The surface covered by this binder was a patch of aromatic and aliphatic side chains, spread over helices and loops and edged by acidic residues and exposed backbone. It belonged to a putative nucleic acid-binding protein from Spirochaetia.

The target sequence was: MKNIYLLDTCVISEVTKPEPDESLITNLEFHHGSCAISSITWFELLKGVGILPEGKRKENLMSFLMDYVQPSFEIIPFDTSAAHINADIVSKLLAIGKPTPILDTQIASIAIANNMILVTQNTKDFEIFAENCSLMLENWGKN

The starting minibinder, 82 residues long, was: MSMAEIAEEFLREMLSLFTFLIILHRRVLEADARGGGTPEDHAIDRAIEYVRENRGQLMKNPREVLRQLLEIFESEEEAEAQ

A model of the two together, with the target as the first chain:
């Protein structure tokens, strides 16, 4: 099955919580088999757990990432095609005085290069890419 | 609901393995909070080990993985009944 949705870091982080957003879980179930994550999101997840103090919480989260997340999703790389898109985005946005965070821009570029919908709870952080660069966005959380 | 009952429901309703794994993760957090040691907690440990040993099957054969997880939880229920 072809991947339609690129899940942002906040989405995976949310499902690890004791009481995650119910709407997010429902949408994730409804769209299962069509979801991927970017290598940038994978980096952010590993970094977020890696900086935690040693203990049971860190161990459980690392196991969730390595044993459940990594084998359940295709991880889409930041490749040459994404790099070309990224350069165009940066050039366009700098020309209008609107620089963006490097990692968010890379995630947007991967989504655009692969014709995917970026799923995030932080749509405001990505609106500039939707308005200027054809990024498709959805928020699966509670309205 | 027991993990066996949840696994049966997921198989019956064609629900995704990943959502089941989210539930399994939540049960690990609950077990850690109370100190572990119940028969279901032992089955949870075996289930985690099974998933780890069979990571390559999660996308290829998710229903078979669920079926095996159900067997793990059912075998612990049978041991309790004896």
């Amino acid at each position: 099955m072809k991947n339609i949705y690129l899940l942002d870091t906040c989405v995976i982080s949310e499902v690890t919580k004791p009481e995650p957003d119910e709407s997010l879980i429902t949408n994730l179930e409804f769209h299962h088999g069509s979801c991927a994550i970017s290598s940038i999101t994978w980096f952010e997840l590993l970094k977020g757990v890696g900086i935690l103090p040693e203990g049971k919480r860190k161990e459980n989260l690392m196991s969730f990432l390595m044993d459940y997340v990594q084998p359940s999703f295709e991880i889409i790389p930041f490749d040459t095609s994404a790099a070309h898109i990224n350069a165009d985005i940066v050039s366009k946005l700098l020309a209008i005085g609107k620089p963006t965070p490097i990692l968010d821009t890379q995630i947007a570029s991967i989504a655009i290069a692969n014709n995917m919908i970026l799923v995030t709870q932080n749509t405001k952080d990505f609106e500039i890419f939707a308005e200027n660069c054809s990024l498709m966005l959805e928020n699966w959380g509670k309205n | 609901m027991s993990m066996a009952e949840i696994a049966e429901e997921f198989l019956r309703e064609m629900l995704s393995l990943f959502t089941f794994l989210i539930i399994l993760h939540r049960r690990v957090l609950e077990a850690d909070a109370r100190g572990g040691g119940t028969p279901e907690d032992h089955a949870i440990d075996r289930a985690i080990e099974y998933v780890r040993e069979n990571r390559g099957q999660l996308m290829k054969n998710p229903r078979e993985v669920l079926r095996q997880l159900l067997e793990i939880f059912e075998s612990e229920e049978e041991a309790e009944a004896q």

Every structure and every effect on binding was a computed judgment from a structure prediction model, with nothing measured.

The binder's second helix lay across the target's Val15, Phe64 and Tyr68, its third ran past the target's Asp67 and Pro71, and loops contributed at the edges. Each step mutated the best binder so far, called the reference.

The first step, leucine 24 to lysine with leucine 29 to methionine, was predicted to be strongly deleterious. On the second helix, Leu24 had grazed the target's Tyr68 and Leu29 had rested against its Asn60. The variant could not be placed reliably, so contacts offered no explanation, and the starting design remained the reference.

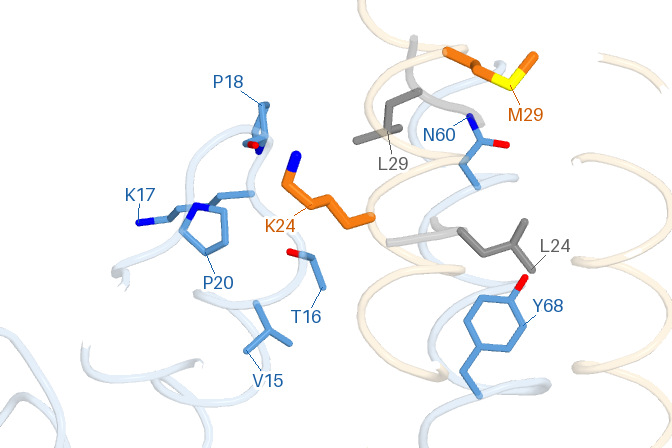
Leucine 24 to lysine and leucine 29 to methionine are overlaid on the earlier pose, with old side chains gray, new ones orange and target residues, including Asn60 and Tyr68, blue. Each close-up shows one of several predicted models, with close polar atoms joined by dashes; some don't hold up in repeat predictions, and the text doesn't count them.

Next, arginine 26 to histidine with methionine 59 to arginine was predicted to be strongly beneficial. Arg26, on the second helix, had hydrogen-bonded to the backbone of the target's Pro18. The shorter histidine bonded instead to the backbone of Val15 and Lys17, and lay against Thr16 and Pro18. In the binder's loop, Arg59 kept methionine's contacts with the target's Pro71, Ser72 and Phe73 and also reached Glu74, whose charge may have suited it. Either mutation could have driven the gain, and both entered the reference.

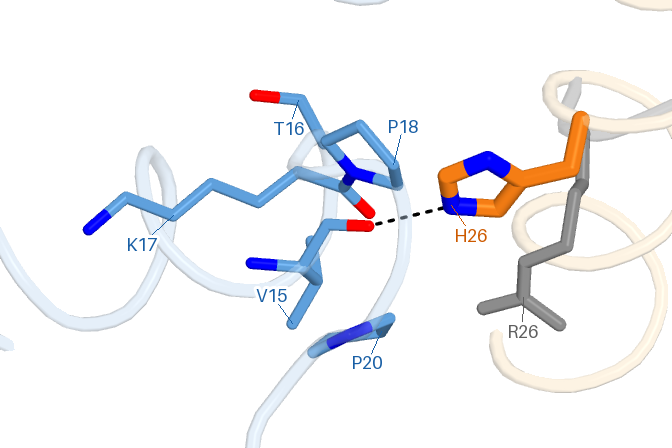
Arginine 26 to histidine is shown beside the target's Val15, Thr16, Lys17, Pro18 and Pro20.

Changing serine 16 to lysine and leucine 24 to isoleucine had a strongly deleterious predicted effect. The binder's loop residue Ser16 had hydrogen-bonded to the target's Glu29 through both backbone and side chain. A long lysine may have upset that geometry, but with no dependable pose, isoleucine could equally have been responsible. Neither was kept.

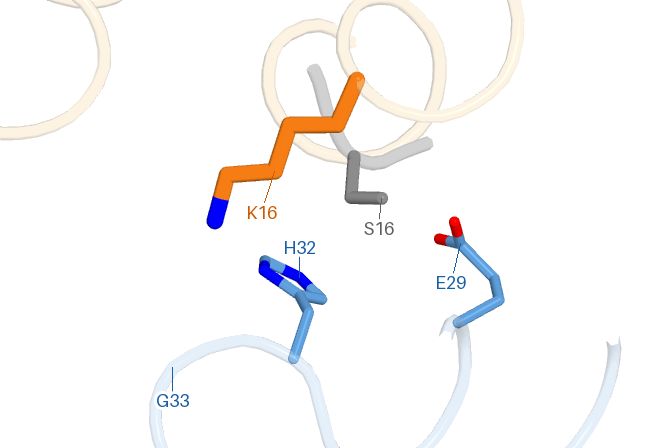
Serine 16 to lysine is overlaid on the earlier pose near the target's Glu29 and His32.

Leucine 21 to tyrosine with isoleucine 22 to methionine was also predicted to be highly deleterious. These second-helix residues had covered the hydrophobic patch, Leu21 on the target's Tyr68 and Ile22 on its Val15 and Phe64. Longer side chains perhaps crowded the fit, though the variant's placement was too uncertain to tell.

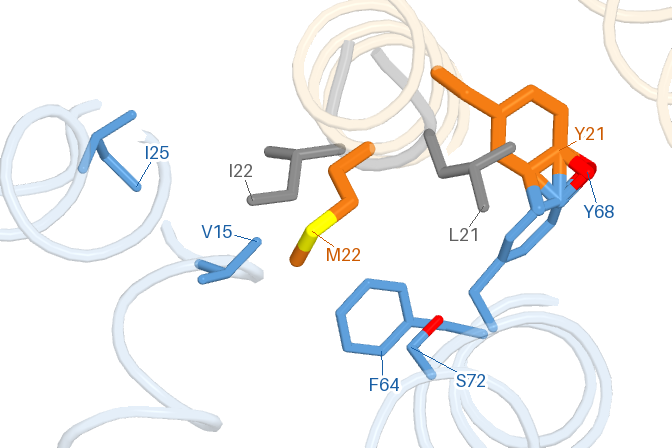
Leucine 21 to tyrosine and isoleucine 22 to methionine appear with the target's Val15, Phe64 and Tyr68.

For valine 28 to lysine with isoleucine 48 to methionine, the prediction was beneficial. Before and after, binder position 28 only brushed the target's Asn60, and position 48, on the third helix, only brushed Tyr68. The contacts did not explain the gain, although lysine and methionine generally suit helices better than the beta-branched residues they replaced. This variant became the reference.

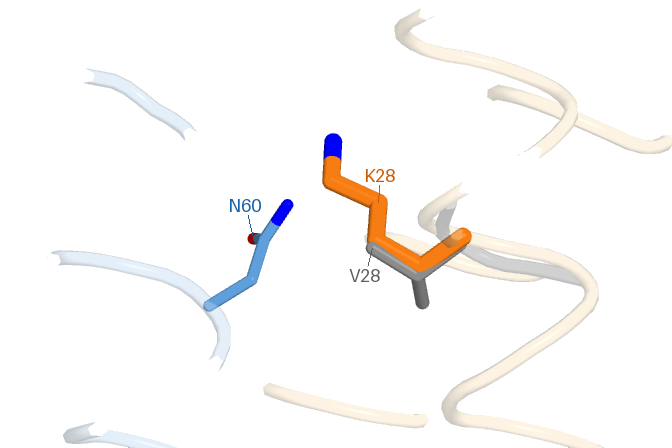
Valine 28 to lysine is shown next to the target's Asn60.

The following step, phenylalanine 18 to lysine with leucine 24 to isoleucine, was predicted to be severely deleterious. The binder's Phe18 had nestled among the target's Phe64, Tyr68, Val69, Ser72 and Phe73, where burying a charge would probably be costly. No trustworthy pose emerged, however, and Ile24 again confounded the comparison.

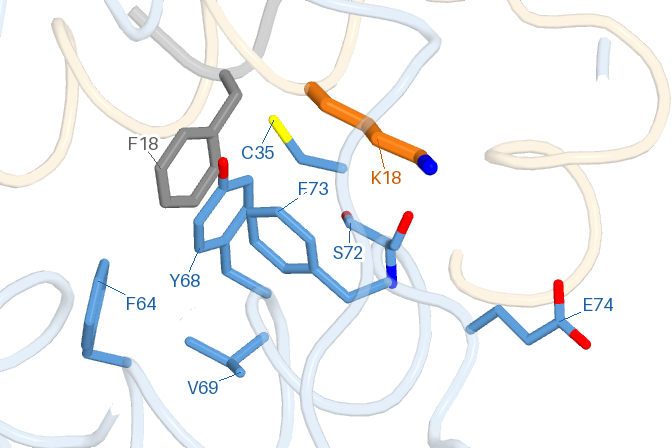
Phenylalanine 18 to lysine appears among the target's Phe64, Tyr68, Val69 and Phe73.

Methionine 14 to glycine with leucine 15 to arginine came out neutral in the prediction. In this binder loop, glycine gave up a faint contact with the target's Glu29, while Arg15 formed a salt bridge to it where leucine had simply leaned. The binder's Ser16 lost a hydrogen bond to the same glutamate, so one polar interaction may have replaced another. The reference stood.

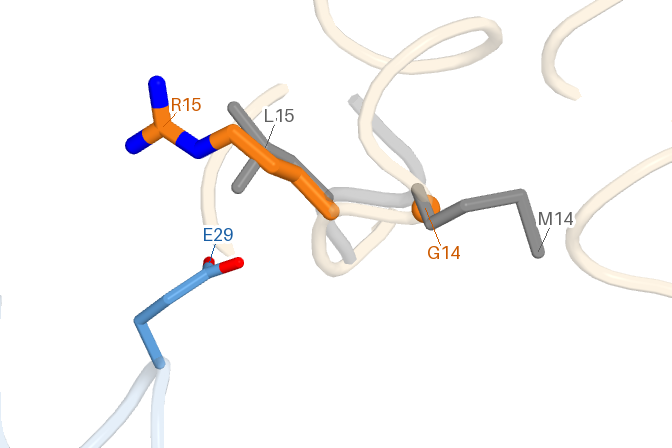
Methionine 14 to glycine and leucine 15 to arginine are drawn with the target's Glu29.

Leucine 24 to valine with histidine 25 to phenylalanine was likewise predicted to be neutral, and was not retained. Val24 still skimmed the target's Tyr68. Phe25 kept histidine's contacts with the target's Asn60 and Phe64 and added Thr16 and Leu61, suggesting room for either ring, although broader contact brought no net advantage.

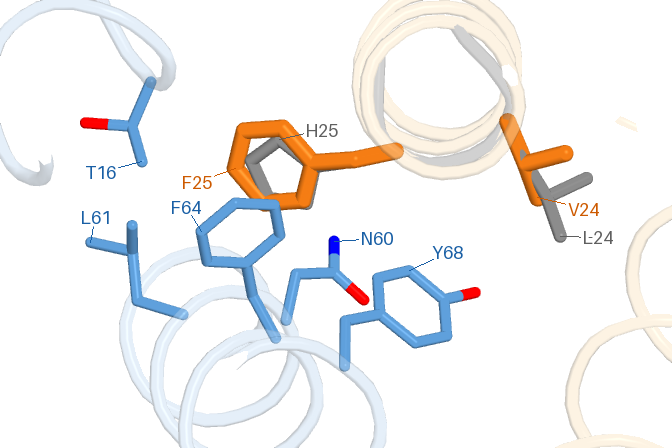
Leucine 24 to valine and histidine 25 to phenylalanine appear with the target's Thr16, Asn60, Leu61, Phe64 and Tyr68.

Pairing isoleucine 22 to methionine with arginine 59 to alanine was predicted to be deleterious. Met22 still met the target's Val15 and Phe64 and extended to Ile25. Alanine, however, scarcely reached the target's Pro71, whereas arginine had lain along Pro71 through Glu74. That lost coverage was a plausible cause, though it was not tested alone.

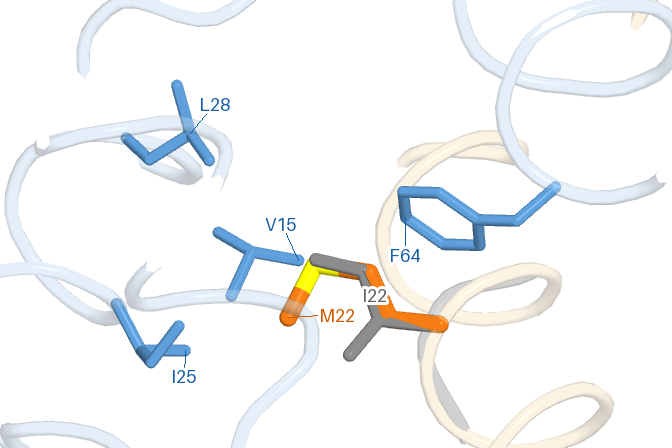
Isoleucine 22 to methionine is shown with the target's Val15, Ile25, Leu28 and Phe64.

Threonine 19 to phenylalanine with isoleucine 22 to leucine drew a strongly deleterious prediction. On the second helix, Thr19 had hydrogen-bonded to the target's Glu29; phenylalanine touched Ile25, Leu28 and Glu29 but had no hydroxyl to offer. Leu22 kept isoleucine's partners. The binder also lost hydrogen bonds from Ser16 to Glu29 and from His26 to the Val15 backbone, suggesting that added packing did not repay a disturbed polar network.

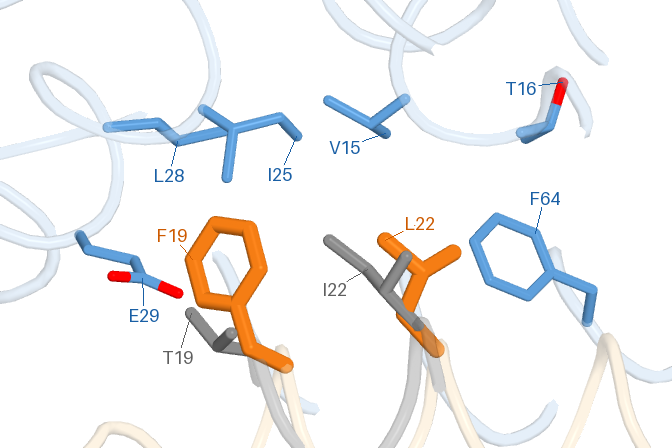
Threonine 19 to phenylalanine and isoleucine 22 to leucine appear with the target's Val15, Ile25, Glu29 and Phe64.

Threonine 19 to tyrosine with leucine 21 to phenylalanine was predicted to be deleterious. Tyr19 lay against the target's Ile25 and Glu29 without reproducing threonine's hydrogen bond, perhaps because its hydroxyl sat too far out. Phe21 stayed on the target's Tyr68, while the binder's Phe18 lost touch with Ser72.

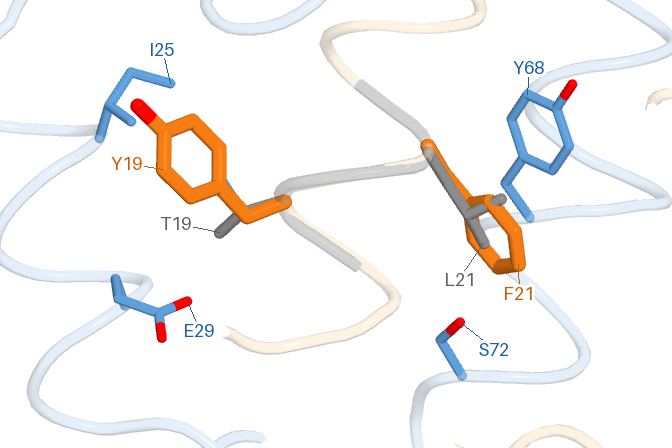
Threonine 19 to tyrosine and leucine 21 to phenylalanine are drawn with the target's Ile25, Glu29, Tyr68 and Ser72.

With leucine 29 to methionine and arginine 59 to lysine, the predicted effect was neutral. Met29 added the target's Arg57 to its Asn60 contact, and the binder's Lys28 settled against Asn60, but Lys59 retained only Ser72 of arginine's target partners. Gains and losses may have balanced, and the reference was unchanged.

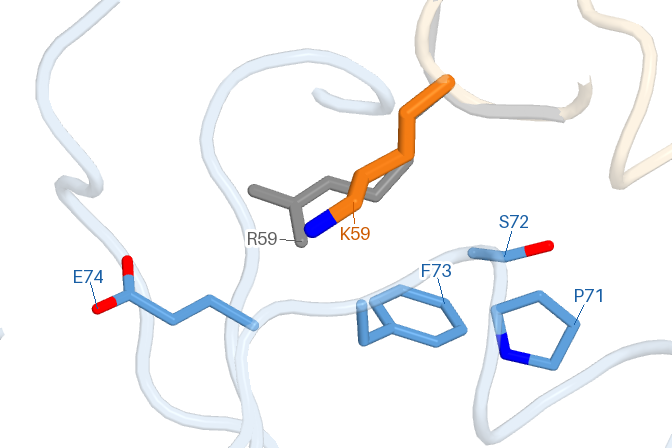
Arginine 59 to lysine is shown along the target's Pro71 through Glu74.

Serine 16 to histidine with phenylalanine 18 to valine was predicted to be strongly deleterious. This removed both the hydroxyl that had bonded to the target's Glu29 and the ring that had sat among its aromatics. Valine was perhaps too small to fill that space, but no reliable complex was available to check.

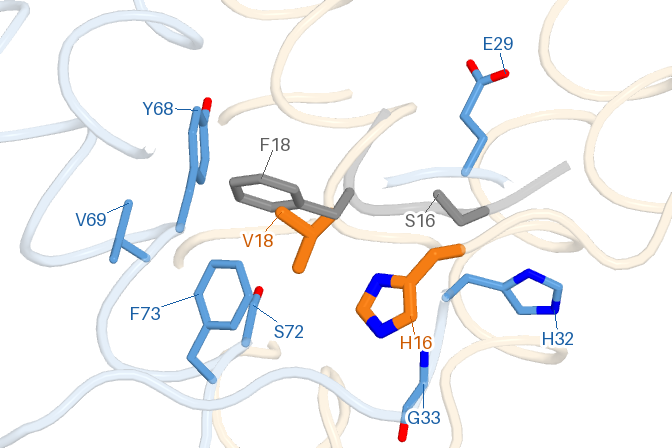
Serine 16 to histidine and phenylalanine 18 to valine appear with the target's Glu29, His32, Tyr68 and Phe73.

Then came leucine 24 to glycine with lysine 28 to arginine, predicted to be highly deleterious. The old residues had made only glancing contact with the target's Tyr68 and Asn60, which hardly explained why the model now found no convincing arrangement. Glycine's flexibility may have destabilized the second helix.

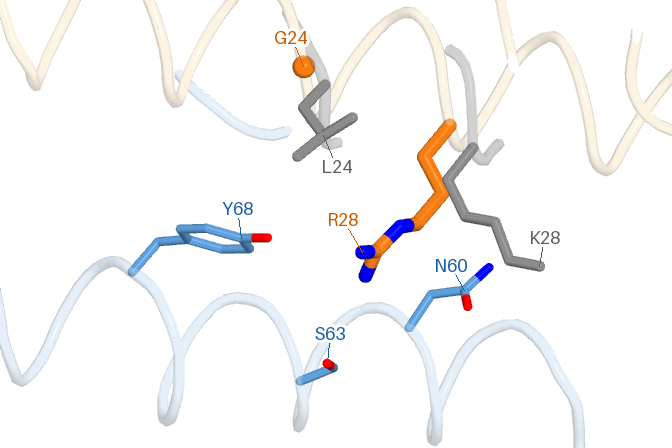
Leucine 24 to glycine and lysine 28 to arginine are shown near the target's Asn60, Ser63 and Tyr68.

For arginine 55 to glutamine with arginine 59 to leucine, the prediction was strongly deleterious. On the third helix, Arg55's salt bridge to the target's Asp67 became a hydrogen bond from uncharged glutamine. Leu59 touched only Ser72 of the target's loop. Losing both charge and reach along this acidic edge offered a likely explanation.

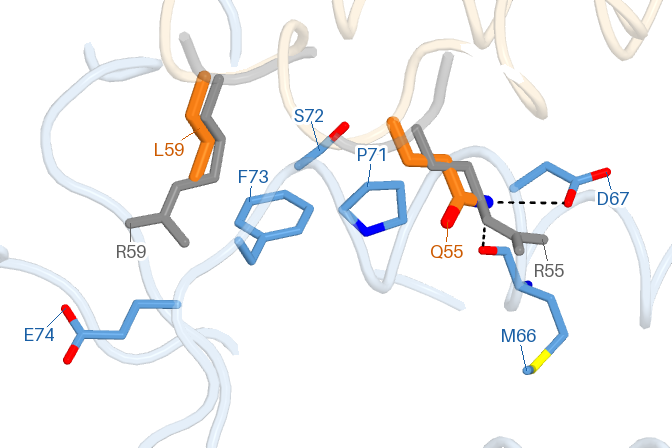
Arginine 55 to glutamine and arginine 59 to leucine appear with the target's Asp67 and Pro71 through Glu74.

Leucine 15 to arginine with histidine 26 to glutamine was predicted to be neutral, leaving the reference in place. Arg15 again paired with the target's Glu29 as Ser16 lost a hydrogen bond there. Gln26 gave up histidine's bonds to the target backbone, but the binder's His25 gained one to the backbone of Thr16, possibly compensating.

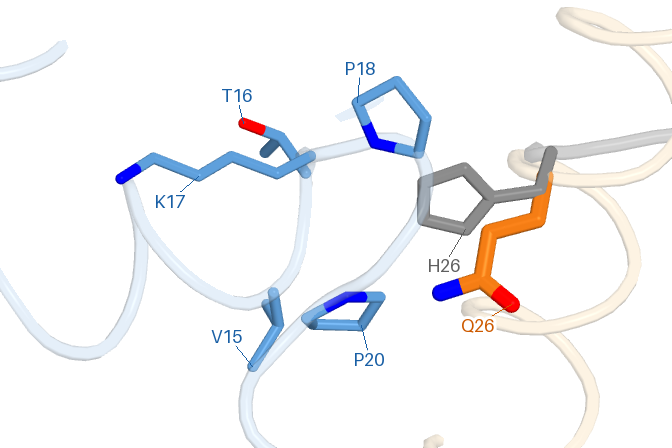
Histidine 26 to glutamine is drawn beside the target's Val15, Thr16, Lys17, Pro18 and Pro20.

Arginine 52 to lysine with leucine 58 to valine also had a neutral predicted effect, and was not carried forward. On the third helix, Lys52 stayed against the target's Asp67 without the salt bridge, while Val58 touched the target's Ser72 as well as Pro71. That salt bridge seemed dispensable, at least in this pairing.

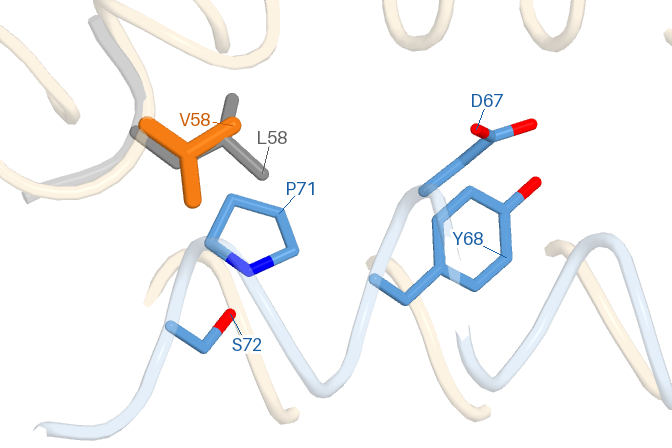
Leucine 58 to valine is shown with the target's Asp67, Tyr68, Pro71 and Ser72.

The best design overall carried arginine 26 to histidine, valine 28 to lysine, isoleucine 48 to methionine and methionine 59 to arginine. Together they were predicted to be strongly beneficial relative to the start, and the interface was modelled with confidence.

Its sequence was: MSMAEIAEEFLREMLSLFTFLIILHHRKLEADARGGGTPEDHAIDRAMEYVRENRGQLRKNPREVLRQLLEIFESEEEAEAQ

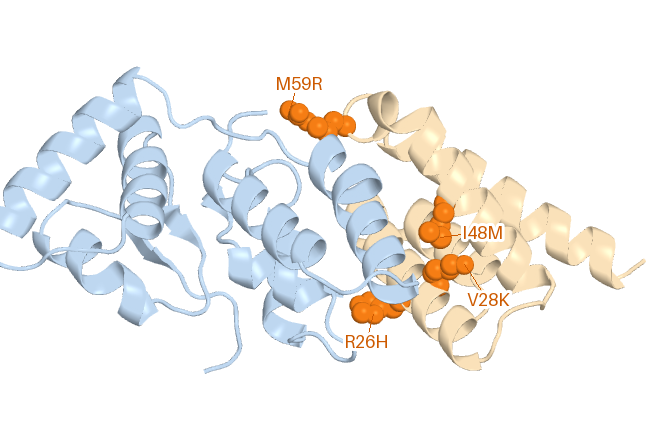
The whole complex is shown with the target pale blue, the binder pale orange and the side chains that differ from the start as orange spheres.

Because mutations came in pairs, the lessons for single positions remained inferences. The predictions favored a binder with a large aromatic at 18 and aliphatic residues at 21 and 22, covering the target's patch around Phe64 and Tyr68. Around that core, they favored small hydroxyl side chains at 16 and 19 for the target's Glu29, histidine at 26 or a neighboring hydrogen-bond partner for its exposed backbone, and arginines at 55 and 59 for Asp67 and the loop through Glu74. Helix-friendly residues suited peripheral binder positions 28 and 48, while 15, 25, 29, 52 and 58 tolerated some change. The predictions argued against a charged or small residue at 18, bulky replacements at 16, 19 or 21, glycine within the helix at 24, and shorter, uncharged side chains at 55 and 59.